# Refining a minibinder against a bacterial nitroreductase domain-containing protein

The binder covered a mixed surface on its target, a bacterial nitroreductase domain-containing protein. A helix near the target's amino terminus offered nonpolar side chains and a glutamate, while the neighbouring loops presented several arginines and stretches of accessible backbone.

Target sequence: MEVYEAILAKRDRRSYDLSRQVPEDIIDRLLQAGRMAGSSKNEQPIRAIILTDSEIKASLSRCADYSDHLPTSPLVIVLVRFEGSRAFDAGRVAQNIMLAASGLGLDSCPVGVQHDDCARSVLALPDDWIVAMAITLGYPTADADVRARSGERRIAKSDWVKWNQWS

Starting binder, 89 residues: GEEEAELEIQALFADVADDALDFLEDLEKAKNLAKVEELAEELKEELVAVAKEYKMRSENPEVFQEVIDKIEAMDAEELVEFGRELAAR

This is the structural model for those sequences.
């Protein structure tokens, strides 16, 4: 699959085949994709925490408001950032990971983590590090009806693009 | 199996229904044939991209290759008709 096609096809999907685990070699390729994302001044302020333990996934889920799927997700990648760094750099890392996952046959979904102190405690983060976001990943669910429910409309190109100035 | 492939095709068409709806909204604003052809080509690219994802992940890739081949062979008029069918799902 070409890069452009992967971008056009990517959907955020939060239902996975729970009988399939993500192999370590696939995890390594996802991490490499994230690590290769550019950052402001090449500061590289993002780190990844890999969750495969069900109790830690469940604990983190209680720190996020829209995360019911997180405890059962085969793989969770938590992106943490140095406090005071730009959240923009985490977005570049996350998108690289999710597009690479598509090319490797995985579905994925980003998850906001709203309760910082909760998440810092669960992950045992140092004082200067905060959660930027989580990503849930897994192979596509065997239930085709559940998998197909994406609901990702796009605004018209004429509304999305301005030239030189807003008006 | 055959039942599984049919469900996957239904999932594909559900997955692209929003793309078809976006296409129809843009089509309503099209002022000339060149714009209609541009929109139809964009829809084709989007449909083929999603179908290729299904092909890559399916145990029945030949079924999706047939879908890809049919979509790629469509002209602008056929794509407009197909877009309306997808949006009606």
């Amino acid at each position: 699959m070409e890069v452009y096609e992967a971008i056009l096809a990517k959907r955020d999907r939060r239902s996975y085949d729970l009988s399939r685990q993500v192999p370590e070699d696939i995890i390594d390729r996802l991490l490499q994709a994230g690590r290769m994302a550019g950052s402001s001044k090449n500061e590289q302020p993002i780190r990844a925490i890999i969750l495969t333990d069900s109790e830690i996934k469940a604990s983190l889920s209680r720190c996020a408001d829209y995360s019911d799927h997180l405890p059962t997700s085969p793989l969770v990648i938590v992106l943490v950032r140095f406090e005071g760094s730009r959240a923009f750099d985490a977005g570049r890392v996350a998108q690289n990971i999710m597009l690479a996952a598509s090319g490797l046959g995985l579905d994925s979904c980003p998850v906001g983590v709203q309760h910082d102190d909760c998440a810092r405690s669960v992950l045992a983060l140092p004082d200067d590090w905060i959660v930027a976001m989580a990503i849930t990943l897994g192979y596509p669910t065997a239930d085709a009806d559940v998998r197909a429910r994406s609901g990702e409309r796009r605004i018209a190109k004429s509304d999305w693009v301005k030239w030189n100035q807003w008006s | 199996g055959e039942e599984e492939a049919e469900l996957e095709i239904q999932a594909l068409f559900a997955d692209v229904a929003d793309d078809a709806l976006d296409f129809l909204e843009d089509l309503e604003k099209a002022k000339n044939l060149a714009k209609v052809e541009e929109l139809a080509e964009e829809l084709k690219e989007e449909l083929v991209a999603v179908a290729k994802e299904y092909k890559m992940r399916s145990e029945n890739p030949e079924v999706f290759q047939e879908v890809i081949d049919k979509i790629e062979a469509m002209d602008a008029e056929e794509l407009v008709e197909f877009g309306r069918e997808l949006a009606a799902r």

The binder's first helix laid a row of acidic side chains along target Arg11, Arg13 and Arg153. Its second helix crossed target Glu5, Leu8 and Ala9 and reached the segment from Ser102 to Asp107.

Nothing was measured in a laboratory: every structure was predicted, and every effect was judged from the computed interface. Each round made one or two substitutions in the reference, meaning the best design up to that point, and compared the variant with it.

## 1. Tyr54Gln

Binder Tyr54, in the second helix, formed a hydrogen bond with target Arg147. Were the binder to take on Tyr54Gln, the predicted result would be a loss of binding, so the starting design remained the reference.

Gln54 only grazed the arginine, and binder Asp18 lost its contacts with target Gly151 and Glu152. Glutamine can also form hydrogen bonds, but it was probably too short to stand in for the tyrosine.

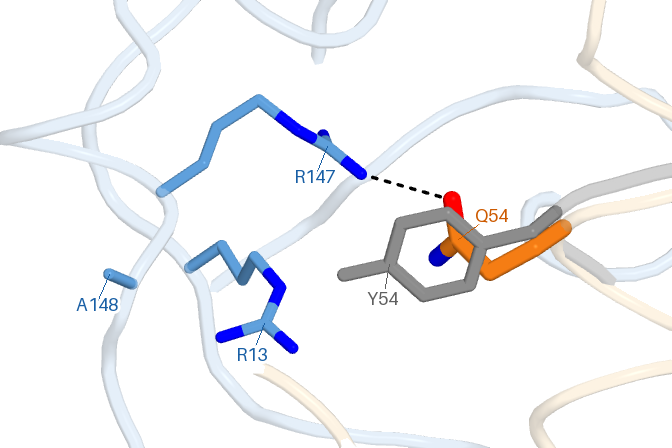
Tyr54Gln beside target Arg13, Arg147 and Ala148, with the old side chain in gray, the new one in orange and target residues in blue. Dashes in these pictures mark polar contacts in a single prediction; the text follows the consensus of the predictions, so the two can differ.

## 2. Asp22Pro

Binder Asp22, in the first helix, lay against target Arg153 and Arg154, forming a salt bridge with the former and a hydrogen bond to the backbone of the latter. According to the structural model, Asp22Pro increased binding to the target, and the variant became the reference.

Pro22 rested on target Arg154 and Ala156, while binder Asp26 gained hydrogen bonds to target Ser158. Proline lacks an amide hydrogen and tends to distort a helix, so the benefit may have come from a local adjustment that brought neighbouring residues into play.

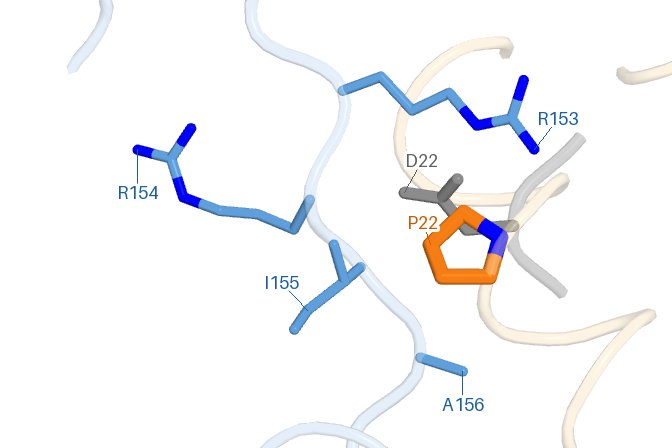
Asp22Pro and the target segment from Arg153 to Ala156.

## 3. Lys52Val

Binder Lys52, in the second helix, lay along target Glu5 and formed a salt bridge with it. With Lys52Val, computed binding came out far weaker than for the reference, and the substitution was dropped.

The variant could not be placed reliably on the target. Valine has neither the charge nor the reach of lysine, and its branched β-carbon suits helices poorly. Any of these differences could have contributed.

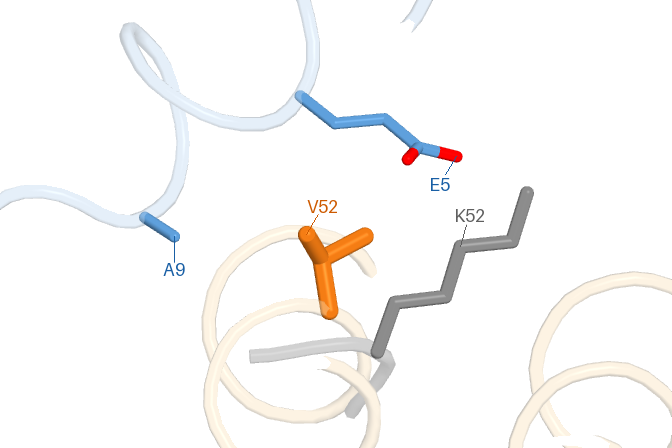
Lys52Val near target Glu5 and Ala9.

## 4. Asp19Leu

Binder Asp19, in the first helix, formed a salt bridge with target Arg11. The Asp19Leu variant was expected to show weaker binding than the reference and was set aside.

Leu19 made only marginal contact with the arginine. Although binder Asp15 gained a salt bridge to target Arg147, other contacts along the helix disappeared. The likely cost was the removal of a charge partner from a strongly basic patch.

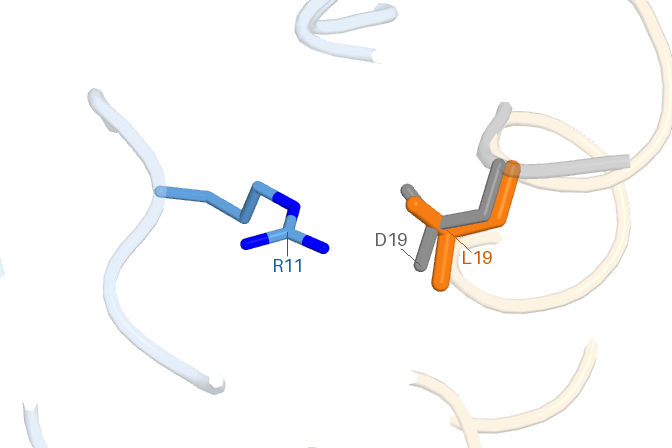
Asp19Leu beside target Arg11, with the earlier binder superimposed on the new pose.

## 5. Leu7Met

Binder Leu7, early in the first helix, just brushed target Ala144. In silico, Leu7Met left affinity for the target essentially unaltered, and the reference kept its leucine.

Met7 was equally peripheral, and the loss of a contact between binder Glu46 and target Leu8 had little apparent effect. Exchanging similar nonpolar residues at the rim of the interface presumably changed too little to matter.

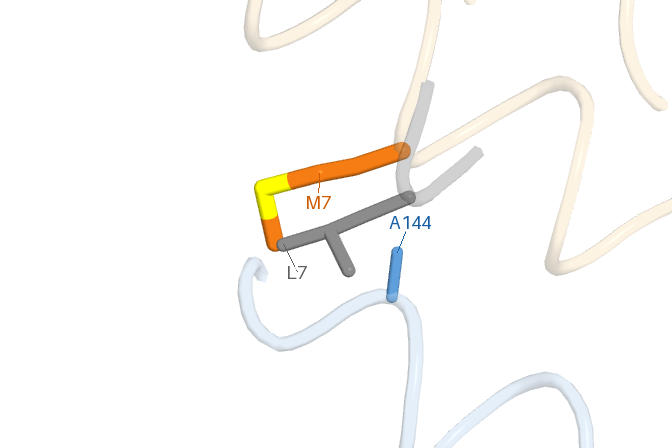
Leu7Met next to target Ala144.

## 6. Ala11Trp

One helical turn further along, binder Ala11 sat against target Ala144 and Ala148. Were the binder to adopt Ala11Trp, the modelled result would be a large loss of binding. Alanine was therefore retained.

No dependable arrangement of the complex emerged. A plausible explanation was that a space suited to a methyl group could not hold an indole ring without pushing the helix away.

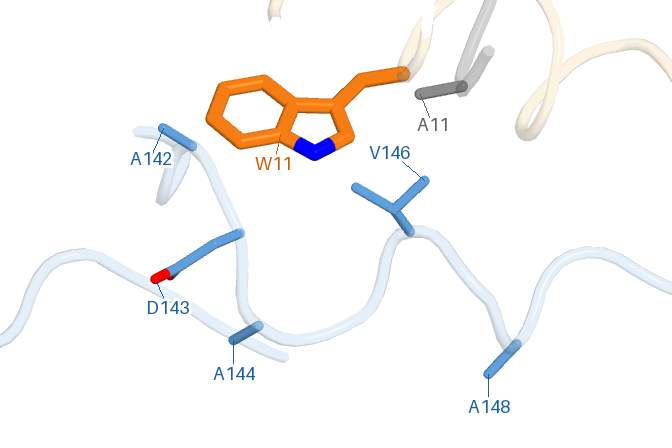
Ala11Trp among target Ala142, Asp143, Ala144, Val146 and Ala148.

## 7. Pro22Val

Binder Pro22 touched target Arg154 and Ala156. According to the model, Pro22Val sharply decreased binding, so proline stayed in the reference.

Val22 kept both contacts and added target Ile155. Elsewhere, some contacts formed, but binder Leu21 parted from target Arg153 and binder Glu53 lost its salt bridge to target Arg147. The local packing did not explain so large a decline.

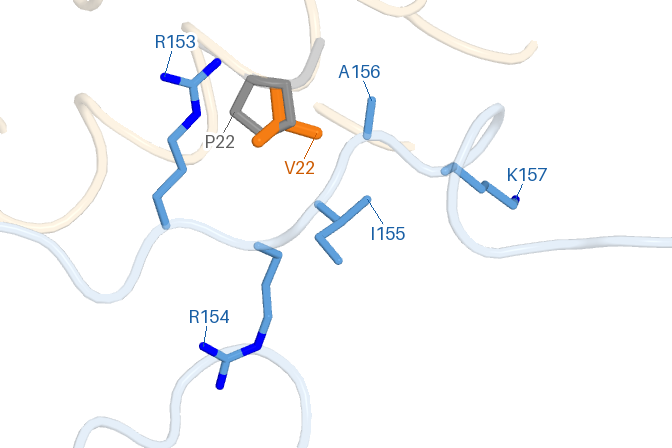
Pro22Val alongside target residues Arg153 to Lys157.

## 8. Asp18Asn and Pro22Trp

In the first helix, binder Asp18 leaned on target Arg153, and binder Pro22 on target Arg154 and Ala156. When Asp18Asn and Pro22Trp were made together, predicted binding went up. Both were carried into the new reference.

Asn18 lay against target Arg149 and hydrogen-bonded to it, while Trp22 covered target Gly151, Glu152 and Arg153. Binder Ala14 and Asp15 gained main-chain hydrogen bonds with the backbone of target Arg149 and Ser150, respectively, although some contacts further along the helix were lost. A flat indole can lie closely over the backbone at a glycine, and the pair seemed to engage this loop in a more favorable way. Neither substitution was tested alone, so the credit could not be divided.

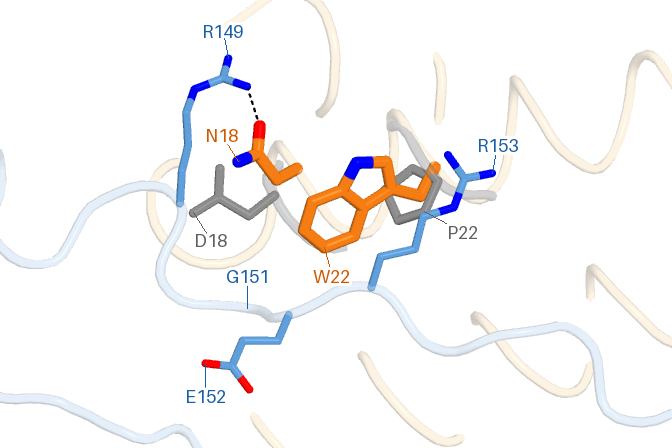
Asp18Asn and Pro22Trp with target Arg149, Gly151, Glu152 and Arg153, the earlier binder overlaid on the new pose.

## 9. Trp22Asn and Glu46Ile

Binder Trp22 spanned target Gly151 to Arg153, and binder Glu46, in the second helix, formed a salt bridge with target Arg11. With Trp22Asn and Glu46Ile, modelled binding came out weaker than for the reference, and neither was kept.

Asn22 hydrogen-bonded to target Arg153 and to the backbone of Glu152 and Arg154, while Ile46 settled against target Leu8. The main-chain bonds from binder Ala14 to target Arg149 and from binder Asp15 to target Ser150 disappeared. The new contacts apparently did not repay the loss of these bonds, the aromatic cover and the salt bridge, though either substitution could have been responsible.

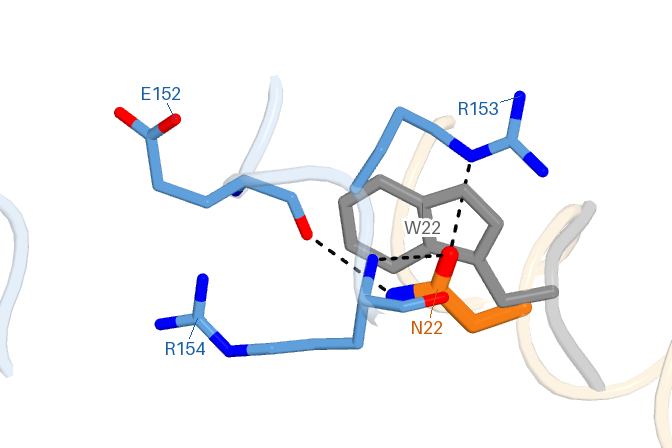
Trp22Asn with target Glu152, Arg153 and Arg154, the earlier binder superimposed on the new pose.

## 10. Arg57Leu

Binder Arg57, in the second helix, touched target Gly105 and Pro140, hydrogen-bonded to the backbone of Leu106 and formed a salt bridge with Asp107. It also lay near the like charge of target Arg147. In silico, Arg57Leu greatly lowered affinity, and the reference was unchanged.

The binder's position became too uncertain for contacts to be read. Leucine can supply neither polar interaction, and their value probably outweighed any relief from charge repulsion.

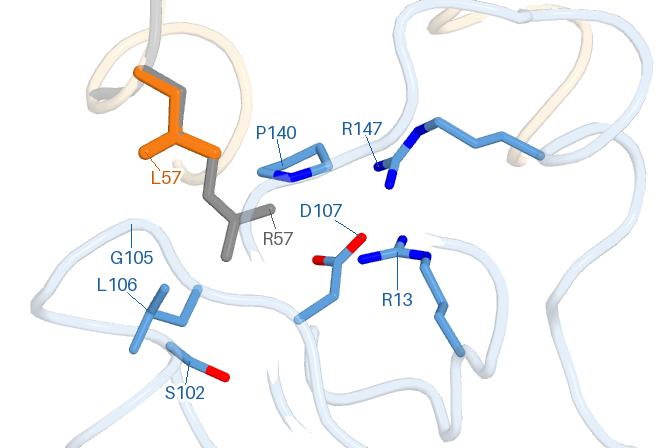
Arg57Leu amid target Gly105, Leu106, Asp107, Pro140 and Arg147, with the variant overlaid on the earlier pose.

## 11. Asp15Glu

Binder Asp15, in the first helix, formed salt bridges with target Arg13 and Arg147 and hydrogen bonds with Arg149 and Ser150. The Asp15Glu variant was predicted to bind more strongly than the reference, and it took over that role.

Glu15 preserved both salt bridges and the main-chain pairing. It also packed against target Arg11, Arg147 and Ser150, and its backbone hydrogen-bonded to Arg11. In the binder's fourth helix, the backbone of Ala87 gained a hydrogen bond to target Arg149. The extra methylene group probably filled this basic site better while keeping the complementary charge.

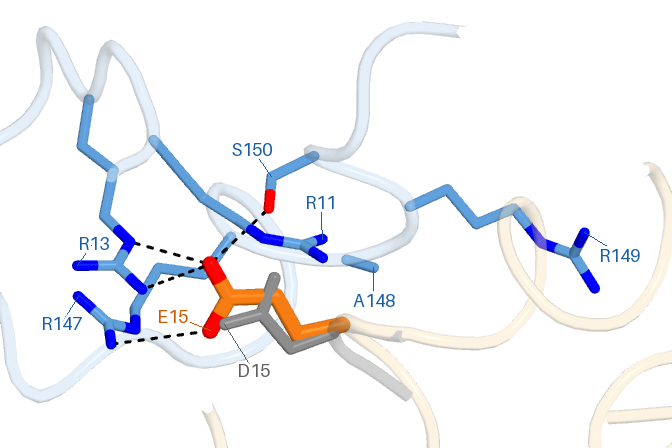
Asp15Glu among target Arg11, Arg13 and Arg147 to Ser150.

## 12. Ala11Phe and Ala87Gln

Binder Ala11 now scarcely reached target Ala144, and binder Ala87 contacted target Arg149 through its backbone. Were the binder to take on Ala11Phe and Ala87Gln, the computed result would be a severe loss of binding. Both were discarded.

The prediction gave no trustworthy placement. Crowding by an aromatic ring at position 11 would agree with the result for Ala11Trp, but a contribution from Gln87 could not be excluded.

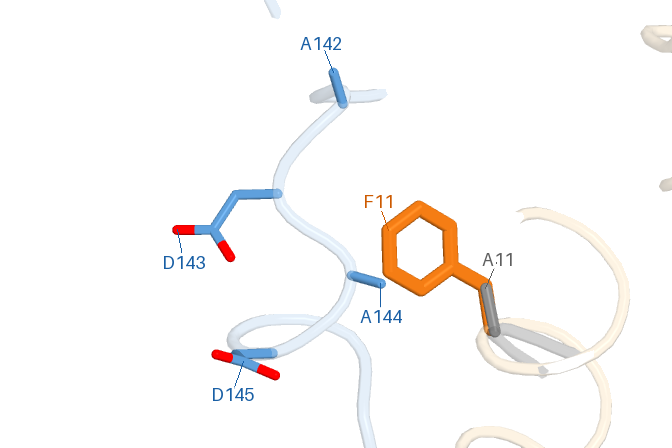
Ala11Phe near target Ala142 to Asp145, with the variant superimposed on the earlier pose.

## 13. Glu15Ser and Lys52Glu

Binder Glu15 bridged target Arg13 and Arg147 and contacted Arg11, Arg149 and Ser150, while binder Lys52 paired with target Glu5. According to the structural model, Glu15Ser with Lys52Glu decreased binding markedly, and the reference stood.

Ser15 retained only a glancing contact with target Ala148, and binder Ala14, Ala17 and Asn18 lost interactions with target Arg149. Glu52 still lay against target Glu5, now with the same charge. Both substitutions removed charge pairs, so both plausibly contributed, in unknown proportions.

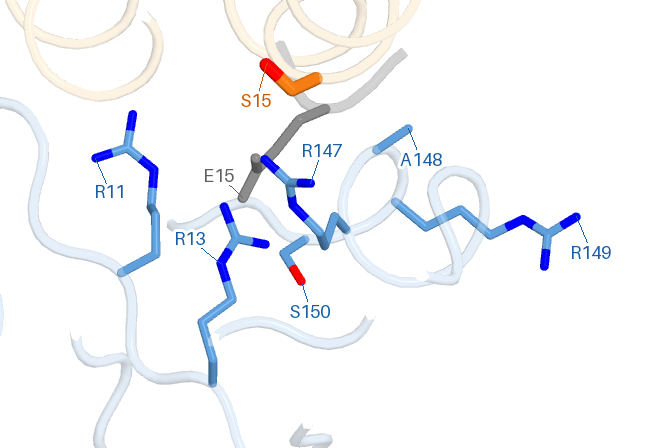
Glu15Ser with target Arg11, Arg13 and Arg147 to Ser150.

## 14. Met56Ser

Binder Met56, in the second helix, rested on target Gly103. With Met56Ser, predicted binding went down steeply, so methionine was retained.

The model found no convincing way to seat this variant. Glycine leaves its backbone open to a long, flexible nonpolar side chain, and serine was probably too small and polar to cover it.

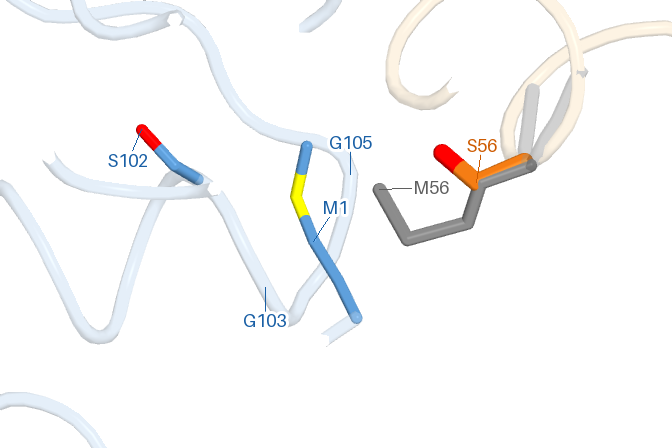
Met56Ser near target Met1, Ser102, Gly103 and Gly105, with the variant overlaid on the earlier pose.

## 15. Ala49Thr

Binder Ala49, in the second helix, nestled among target Glu5, Leu8 and Ala9. With Ala49Thr, computed binding came out much weaker than for the reference, and the substitution was rejected.

Of those partners, Thr49 kept only Leu8. Binder Val50 also left target Ala9, and binder Met56 left target Gly103. The branched side chain likely wedged apart two closely fitted helices.

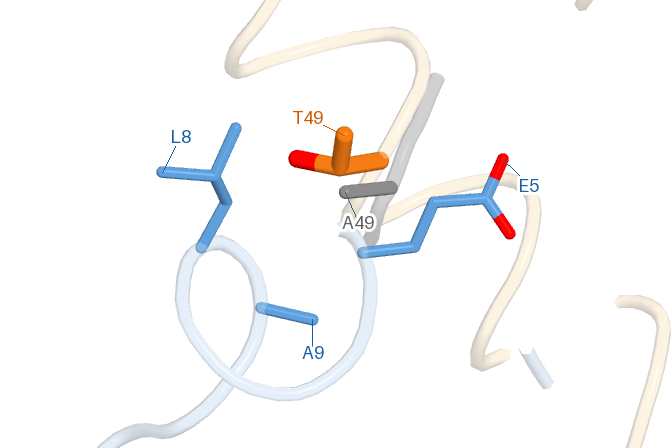
Ala49Thr against target Glu5, Leu8 and Ala9.

## The resulting design

The best design was the reference established in round 11: GEEEAELEIQALFAEVANDALWFLEDLEKAKNLAKVEELAEELKEELVAVAKEYKMRSENPEVFQEVIDKIEAMDAEELVEFGRELAAR

It differed from the start by Asp15Glu, Asp18Asn and Asp22Trp, the last reached by way of proline. Its interface was modelled with confidence, and its predicted binding was far better than that of the starting design.

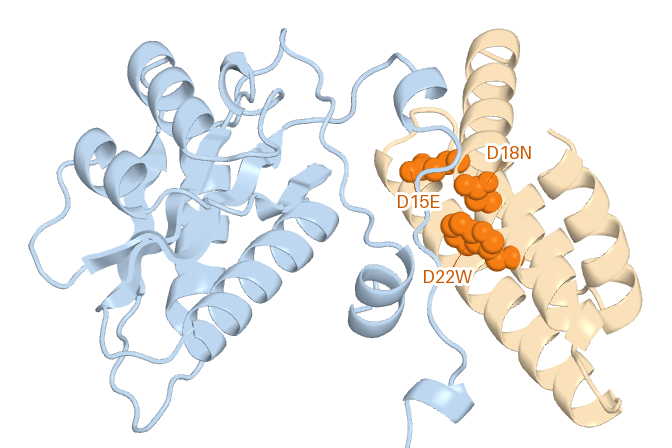
The whole final complex, with the target in pale blue, the binder in pale orange and the side chains that differ from the start as orange spheres.

## What this target wants from a binder

On the binder's first helix, the predictions favored acidic residues facing the target's arginines: glutamate at position 15 for Arg13 and Arg147, and aspartate at 19 for Arg11. They also favored binder Asn18 and Trp22 as a pair, accompanied by backbone hydrogen bonds to target Arg149 and Ser150.

On the second helix, they favored lysine at 52 opposite target Glu5, a long nonpolar methionine at 56 over target Gly103, and arginine at 57 reaching target Leu106 and Asp107.

Alanine was preferred at binder positions 11 and 49, where room appeared limited, whereas position 7 accepted leucine or methionine. By these predictions, the changes to avoid were an aromatic ring at 11, threonine at 49, valine at 22, shorter side chains at 54 and 56, and any removal or reversal of the charges at 15, 19, 52 and 57.